Designing a minibinder against a phage protein from Chlamydiia

The starting design is an 83-residue minibinder with three strands and a helix, and it has no reliable placement on its target, a phage protein from Chlamydiia. Every structure and binding effect described here is computed, not measured.

Target sequence: MENKFTWGDPVVIAKNAPLNFHPGEFASVCGFYKISSEEGAKEFQCKLGDWVYTVEFSDRSDIQIAELYLEKYDAK

Starting binder: GKTYRLRIEVRVVREDGVVIETSGEKDLEADDEDRPEVNLGPRLEGLSVEEAKEALKERELRILKRNQKPKELEVDVSIERVN

Here is the predicted structure of the unmutated complex.
């Protein structure tokens, strides 16, 4: 599967994401890799082969989050 | 209007031996002063091409060092006009 986002893409955390992933917040993609282990899939609540992204928020904090919890930024 | 192509290539060798190699590109539009309009995290707007490259490289190095515990880390950032 190809990654949906790349460096610098604006994203928003999906409203249905778990609270620890900051649902509803805006961020920018600053890294990504494919999950290749069951431990990683459990950690990010996703499946083997899914993409996990590092995203940075406006306060310069960052998290890692699975693609399924990211939406393209819609500024309007 | 002018369009710039951002390319980022990353190679990480983690302390545990895992190798991560990723790359990507994105086209950026220029602002009124021919600067790339970069929405690459908080407030990277208004930078010249060279300033944007340096800021992005610094950010990637900082984040990768924090998140991947690398023993080897290479980040290459380029921004080139495509029109």
């Amino acid at each position: 599967m190809e990654n949906k986002f790349t460096w610098g893409d604006p994203v928003v955390i999906a409203k249905n994401a778990p609270l620890n992933f900051h649902p509803g917040e805006f961020a920018s993609v600053c890294g990504f890799y494919k999950i290749s282990s069951e431990e990683g899939a459990k950690e990010f609540q996703c499946k083997l082969g899914d993409w996990v992204y590092t995203v940075e928020f406006s306060d310069r904090s960052d998290i890692q989050i699975a693609e399924l919890y990211l939406e393209k930024y819609d500024a309007k | 209007g002018k369009t710039y192509r951002l390319r980022i290539e990353v190679r990480v060798v983690r302390e545990d031996g895992v190798v991560i190699e990723t790359s990507g590109e994105k086209d950026l539009e220029a602002d009124d002063e021919d600067r790339p309009e970069v929405n690459l995290g908080p407030r990277l707007e208004g930078l010249s091409v060279e300033e944007a490259k340096e800021a992005l490289k610094e950010r990637e190095l900082r984040i990768l060092k924090r998140n991947q515990k690398p023993k080897e880390l290479e980040v290459d950032v380029s921004i080139e006009r495509v029109n």

Mutations are always in the binder. Each candidate is made from, and compared with, the current lead, initially the starting design.

1. What does Leu40→Ala do, shortening a loop residue with no dependable contacts yet? Prediction: The mutation is predicted to be neutral. The binder's position stays uncertain, so the result says little about this side chain.

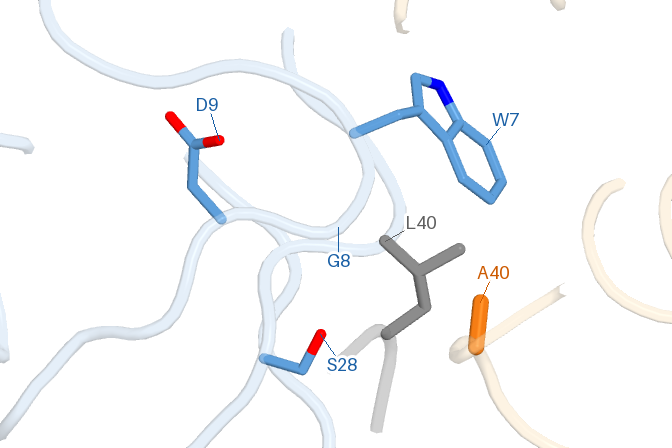
Leu40→Ala near target Trp7, Gly8, Asp9 and Ser28, with the old side chain gray, the new one orange and target residues blue. These views use one predicted model apiece and draw its polar contacts as dashes; a bond that most other predictions lack is treated as absent in the text.

2. How do Gly24→Glu in the second strand and Arg59→Glu and Arg66→Leu in the helix fare, at positions without established partners? Prediction: The candidate scores below the lead and remains unplaced. Added negative charge may suit this acidic target poorly.

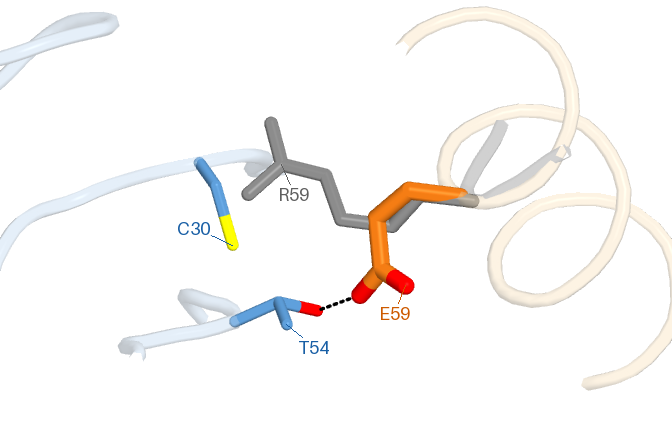
Arg59→Glu near target Cys30 and Thr54, with the old binder overlaid on the new pose.

3. What follows from Ile8→Met in the first strand and Glu60→Gln in the helix, neither with a defined contact? Prediction: Predicted affinity is about unchanged, and no trustworthy interface emerges.

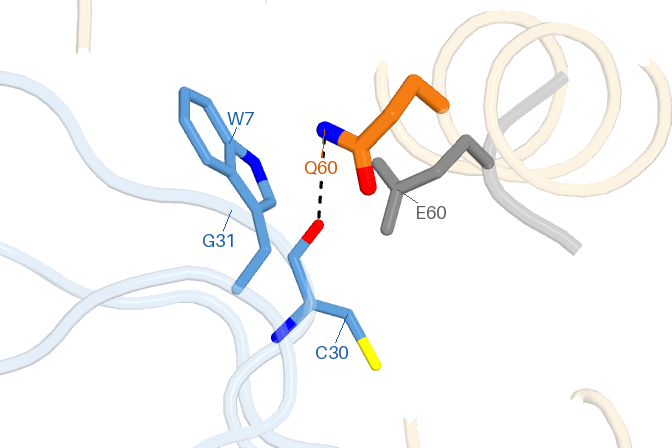
Glu60→Gln near target Trp7, Cys30 and Gly31.

4. Helix residue Ile63 also lacks an assigned partner; what does Ile63→Met do? Prediction: The candidate scores level with the lead. A more flexible hydrophobic side chain leaves the docking unresolved, and the starting design stays.

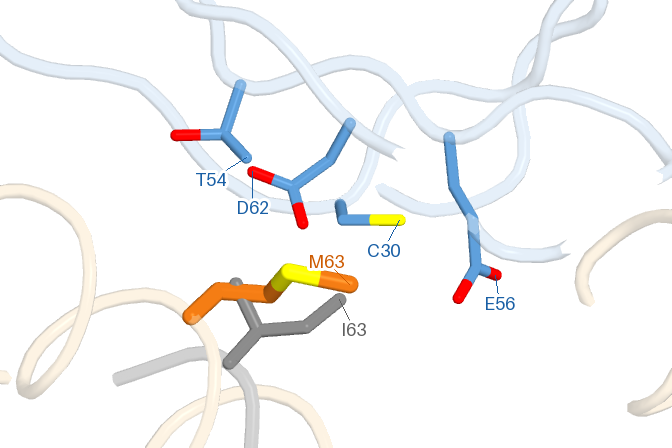
Ile63→Met near target Cys30, Thr54, Glu56 and Asp62.

5. What about Arg59→Tyr, putting a ring at a helix position with no settled contacts? Prediction: Predicted affinity rises, and this becomes the current lead. The binder now has a credible pose, with Tyr59 resting against target Cys30 and Glu56 and hydrogen-bonding to Glu56. Tyrosine probably suits this mixed patch by combining a rigid packing surface with a polar tip.

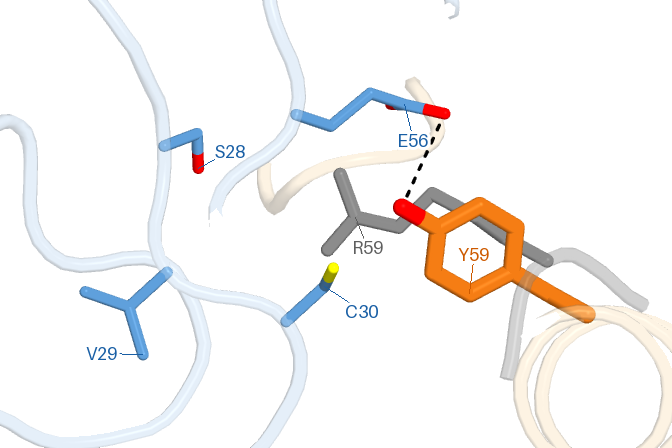
Arg59→Tyr near target Ser28, Val29, Cys30 and Glu56.

6. In the second strand, Thr22 lies against target Phe32 and Ser23 grazes it; what do Thr22→Asp and Ser23→Gly do? Prediction: The pair is predicted to be deleterious, and the pose becomes uncertain again. Aspartate and glycine both favor strands poorly, so either may loosen this segment.

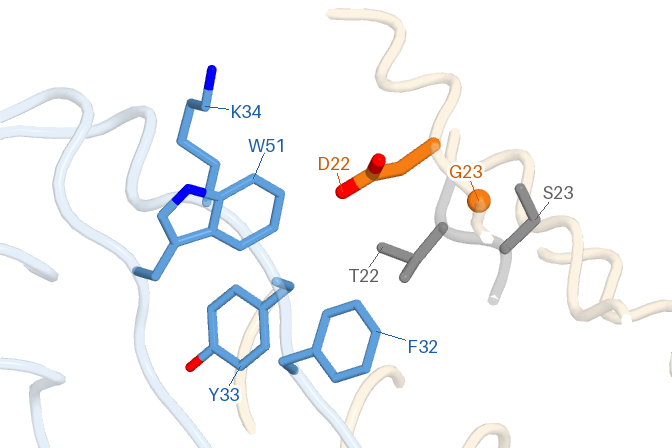
Thr22→Asp and Ser23→Gly near target Phe32, Tyr33 and Trp51.

7. Loop residue Val38 has no lasting contact, while helix residue Asn67 hydrogen-bonds to target Asp62 and Gln64; how do Val38→Pro and Asn67→His fare? Prediction: They give a predicted gain, and both are carried forward. The binder shifts, bringing Pro38 against target Phe26, Ala27 and Ser28, and binder Ile63 against target Cys30. His67 keeps a bond to Asp62 and leans on Asp62 and Gln64. A stiffer loop or the ring's broader surface could be responsible.

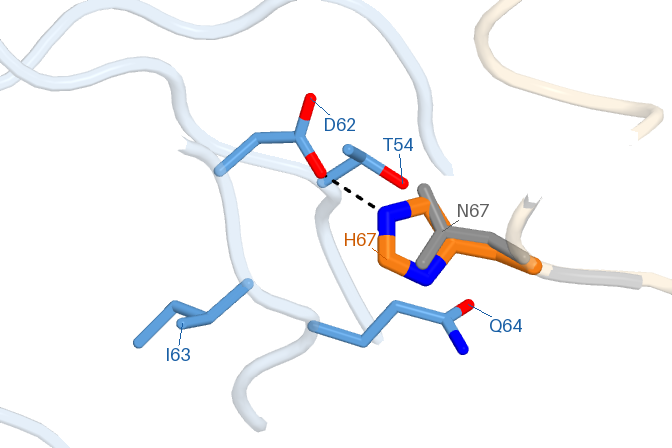
Asn67→His near target Thr54, Asp62 and Gln64.

8. What is the effect of Ser78→Val, at a third-strand position without regular target contact? Prediction: Predicted affinity falls sharply, and the binder no longer docks convincingly. The contacts offer no explanation.

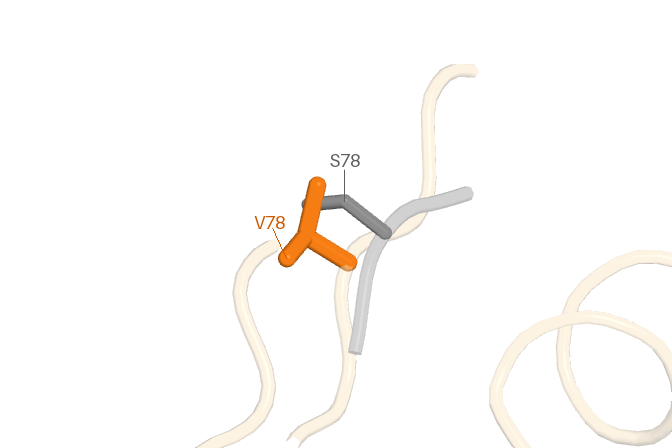
Ser78→Val, with no target residue close enough to draw.

9. Helix residue Glu60 skims target Trp7, Cys30 and Gly31, while Arg35 in a loop and Glu72 in the third strand have no consistent partners; what do Arg35→Leu, Glu60→Thr and Glu72→Lys do? Prediction: The candidate scores far above the lead and replaces it. Thr60 nestles against Trp7, while Leu35 and Lys72 stay off the interface. Binder Ile8 gains a backbone hydrogen bond to Trp7, and binder Lys26 and Asn39 bond to target Gly8's backbone, although Pro38 leaves target Phe26. A small, uncharged neighbor may suit tryptophan, but no mutation can be credited alone.

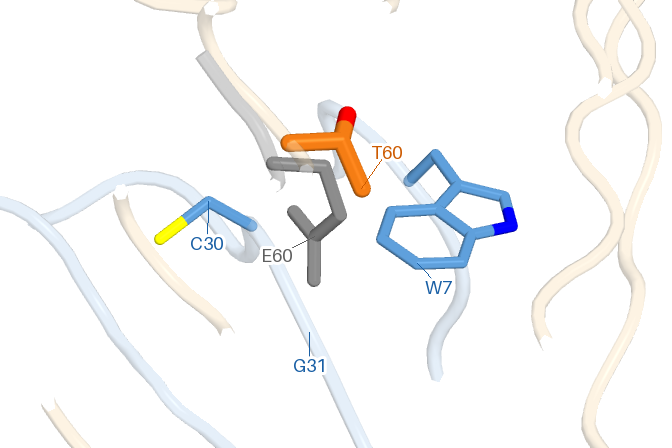
Glu60→Thr near target Trp7, Cys30 and Gly31.

10. How do Leu28→Ile and Glu29→Ile in the second strand and Glu37→Pro in a loop fare, none replacing a steady contact? Prediction: The result is a large predicted loss. The new residues stay off the target, yet the hydrogen bonds just gained to target Trp7 and Gly8 vanish, suggesting an indirect change in backbone shape.

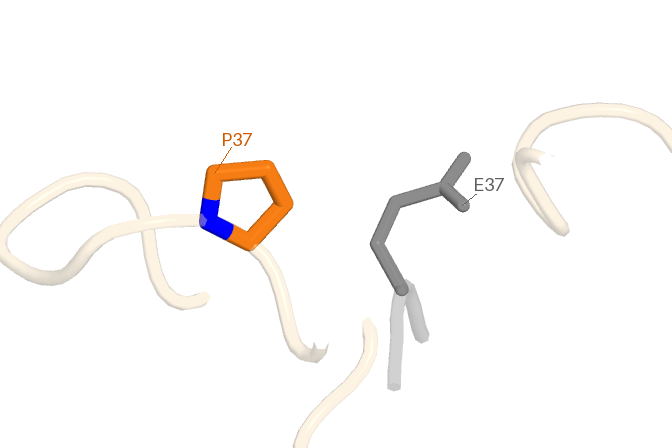
Glu37→Pro, with the old binder overlaid on the new pose and no target residue close enough to draw.

11. Ile8 engages target Trp7, Thr22 meets Phe32 and Tyr33, and Tyr59 covers Cys30 and Glu56; what follows from Ile8→Leu, Thr22→Trp and Tyr59→His? Prediction: This candidate scores below the lead. His59 preserves tyrosine's contacts, and Trp22 reaches target Trp7 and Gly31 but leaves Tyr33. Leu8 lacks the backbone bond to Trp7, and binder Val10 loses touch with that residue, perhaps through crowding.

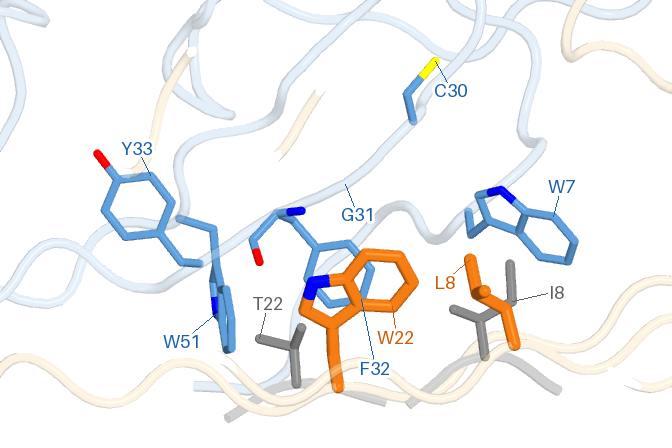
Thr22→Trp and Ile8→Leu near target Trp7, Gly31, Phe32 and Tyr33.

12. What do Ile8→Met, Tyr59→Arg and His67→Arg do, replacing the partners of target Trp7, of Cys30 and Glu56, and of Asp62 and Gln64, respectively? Prediction: Predicted affinity drops steeply. Arg59 and Arg67 form salt bridges with target Glu56 and Asp62, but the binder shifts and loses hydrogen bonds to Trp7 and Gly8. The charge pairs apparently cannot make up for the altered fit.

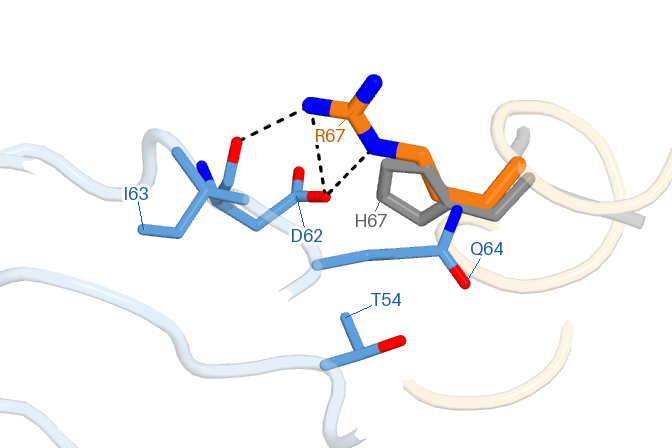
His67→Arg near target Thr54, Asp62 and Gln64.

13. Strand residue Arg14 brushes target Tyr33, Gly24 brushes Thr6 and Trp7, and Tyr59 bonds to Glu56; how do Arg14→Tyr, Gly24→Ala and Tyr59→Ile fare? Prediction: They are predicted to be strongly deleterious, leaving no reliable pose. Isoleucine's side chain cannot hydrogen-bond to Glu56, and alanine may crowd Trp7, but the effects cannot be separated.

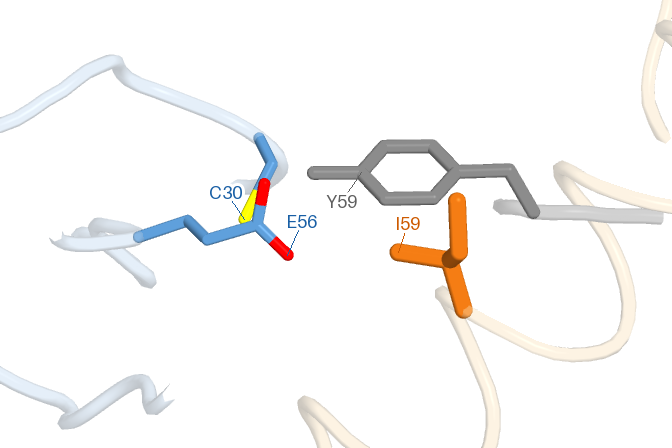
Tyr59→Ile near target Cys30 and Glu56, with the variant overlaid on the earlier design's pose.

14. What comes of Glu37→Pro with Val82→Leu, both at loop positions without persistent contacts? Prediction: The candidate scores far below the lead. Neither new residue engages the target, but hydrogen bonds to target Trp7, Gly8 and Ser28 are lost. Pro37, shared with candidate 10, may distort the loop carrying binder Asn39.

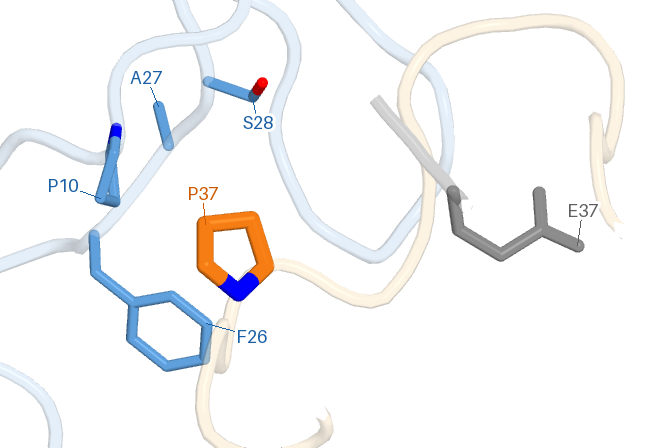
Glu37→Pro near target Pro10, Phe26, Ala27 and Ser28, with the old binder overlaid on the new pose.

15. Ile8 packs and bonds with target Trp7, and second-strand Val18 only grazes Ser36; what do Ile8→Val and Val18→Leu do? Prediction: A large predicted loss follows. Leu18 still just grazes Ser36, while Val8 touches Trp7 without the backbone bond. The shorter side chain may seat the strand less well.

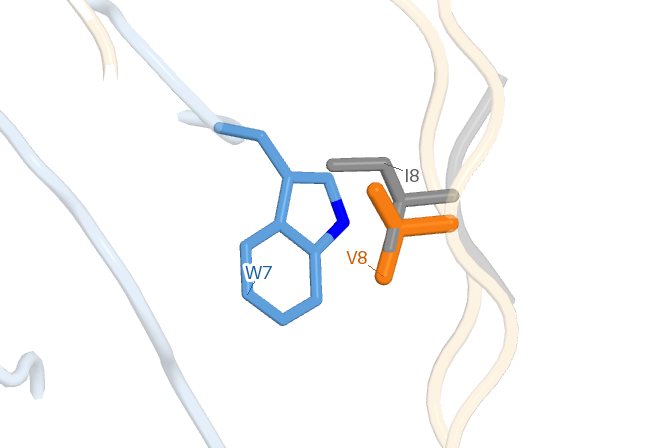
Ile8→Val near target Trp7.

16. How do Ile8→Phe, Lys26→Arg and Arg66→Ser fare, given that Ile8 holds target Trp7, second-strand Lys26 bonds to Gly8 and Asp9, and Arg66 pairs with Asp62? Prediction: Predicted affinity falls a long way. Phe8 loses the backbone bond, Arg26 turns toward Trp7's backbone, and Ser66 scarcely reaches Asp62. Losing the salt bridges to target Asp9 and Asp62 probably contributes.

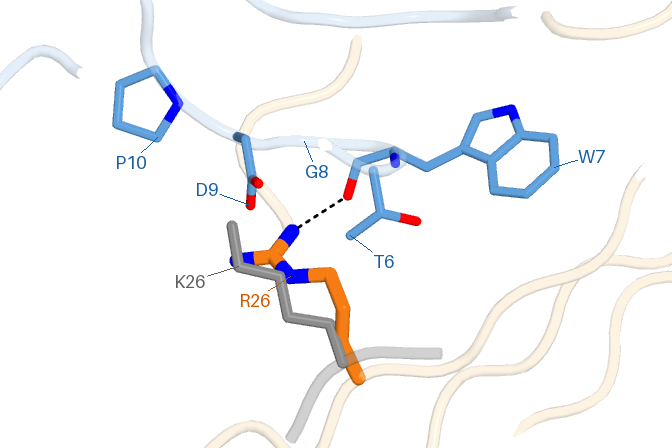
Lys26→Arg near target Thr6, Trp7, Gly8 and Asp9.

17. Loop residue Asn39 links target Gly8 and Ser28, Ile63 covers Cys30 and Thr54, and Gln68, just past the helix, meets Tyr33 and Gln64; what do Asn39→Arg, Ile63→Val and Gln68→Phe do? Prediction: The combination scores far below the lead, and its placement becomes doubtful. Arginine may be too long for asparagine's niche, valine offers less packing surface, and phenylalanine lacks glutamine's polar tip; any could matter.

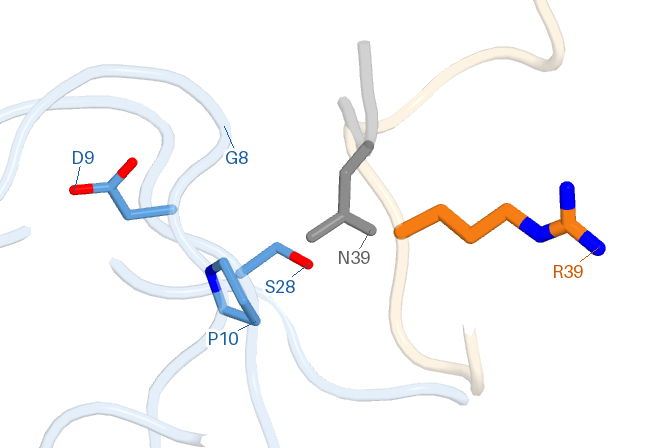
Asn39→Arg near target Gly8, Asp9, Pro10 and Ser28.

18. What does Asp31→Gly do, at a loop position with no stable target contact? Prediction: It is predicted to be strongly deleterious. Gly31 stays off the target, yet binder Ile8 loses its bond to target Trp7, Thr60 leaves Trp7, and His67 no longer packs against target Asp62. Added loop flexibility might be the indirect cause.

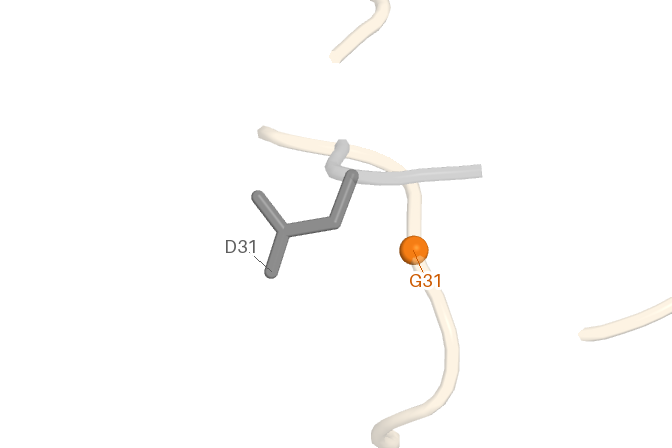
Asp31→Gly, with the old binder overlaid on the new pose and no target residue close enough to draw.

The best design overall is candidate 9, carrying Arg35→Leu, Val38→Pro, Arg59→Tyr, Glu60→Thr, Asn67→His and Glu72→Lys. It scores far above the start, with a confidently predicted interface.

Final binder: GKTYRLRIEVRVVREDGVVIETSGEKDLEADDEDLPEPNLGPRLEGLSVEEAKEALKEYTLRILKRHQKPKKLEVDVSIERVN

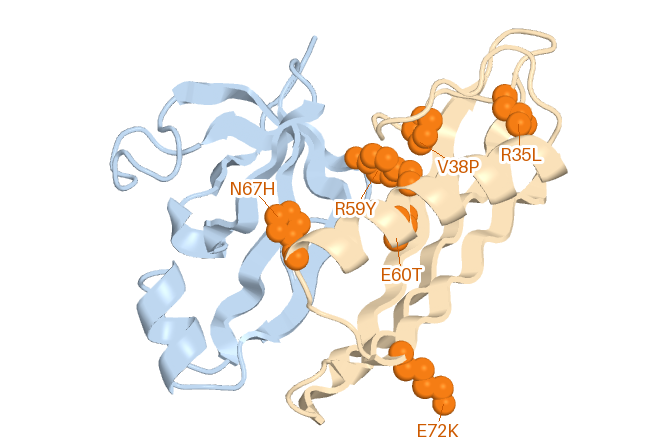
The final complex, with the target pale blue, the binder pale orange and side chains that differ from the start as orange spheres.

The predictions favor surrounding target Trp7 with aliphatic or small uncharged side chains: binder Ile8, Val10, Leu40 and Thr60. Along the helix, they favor a hydrogen-bonding ring at 59 for target Cys30 and Glu56, the only improvement isolated by a single mutation, with hydrophobic Ile63 over Cys30 and Thr54. Binder Ile20, Thr22 and Gln68 cover the target's aromatic Phe32–Tyr33 patch. Polar anchors complete the modelled interface: binder Lys26 for target Gly8 and Asp9, compact Asn39 for Gly8 and Ser28, and Arg66 and His67 for Asp62.

The predictions disfavor glycine at binder position 31, valine at 78 and, though tested only in combinations, proline at 37, arginine at 59 and replacements for Ile8 in the docked design. Above all, they favor preserving the hydrogen bonds to target Trp7 and Gly8, which even mutations outside the interface can disturb.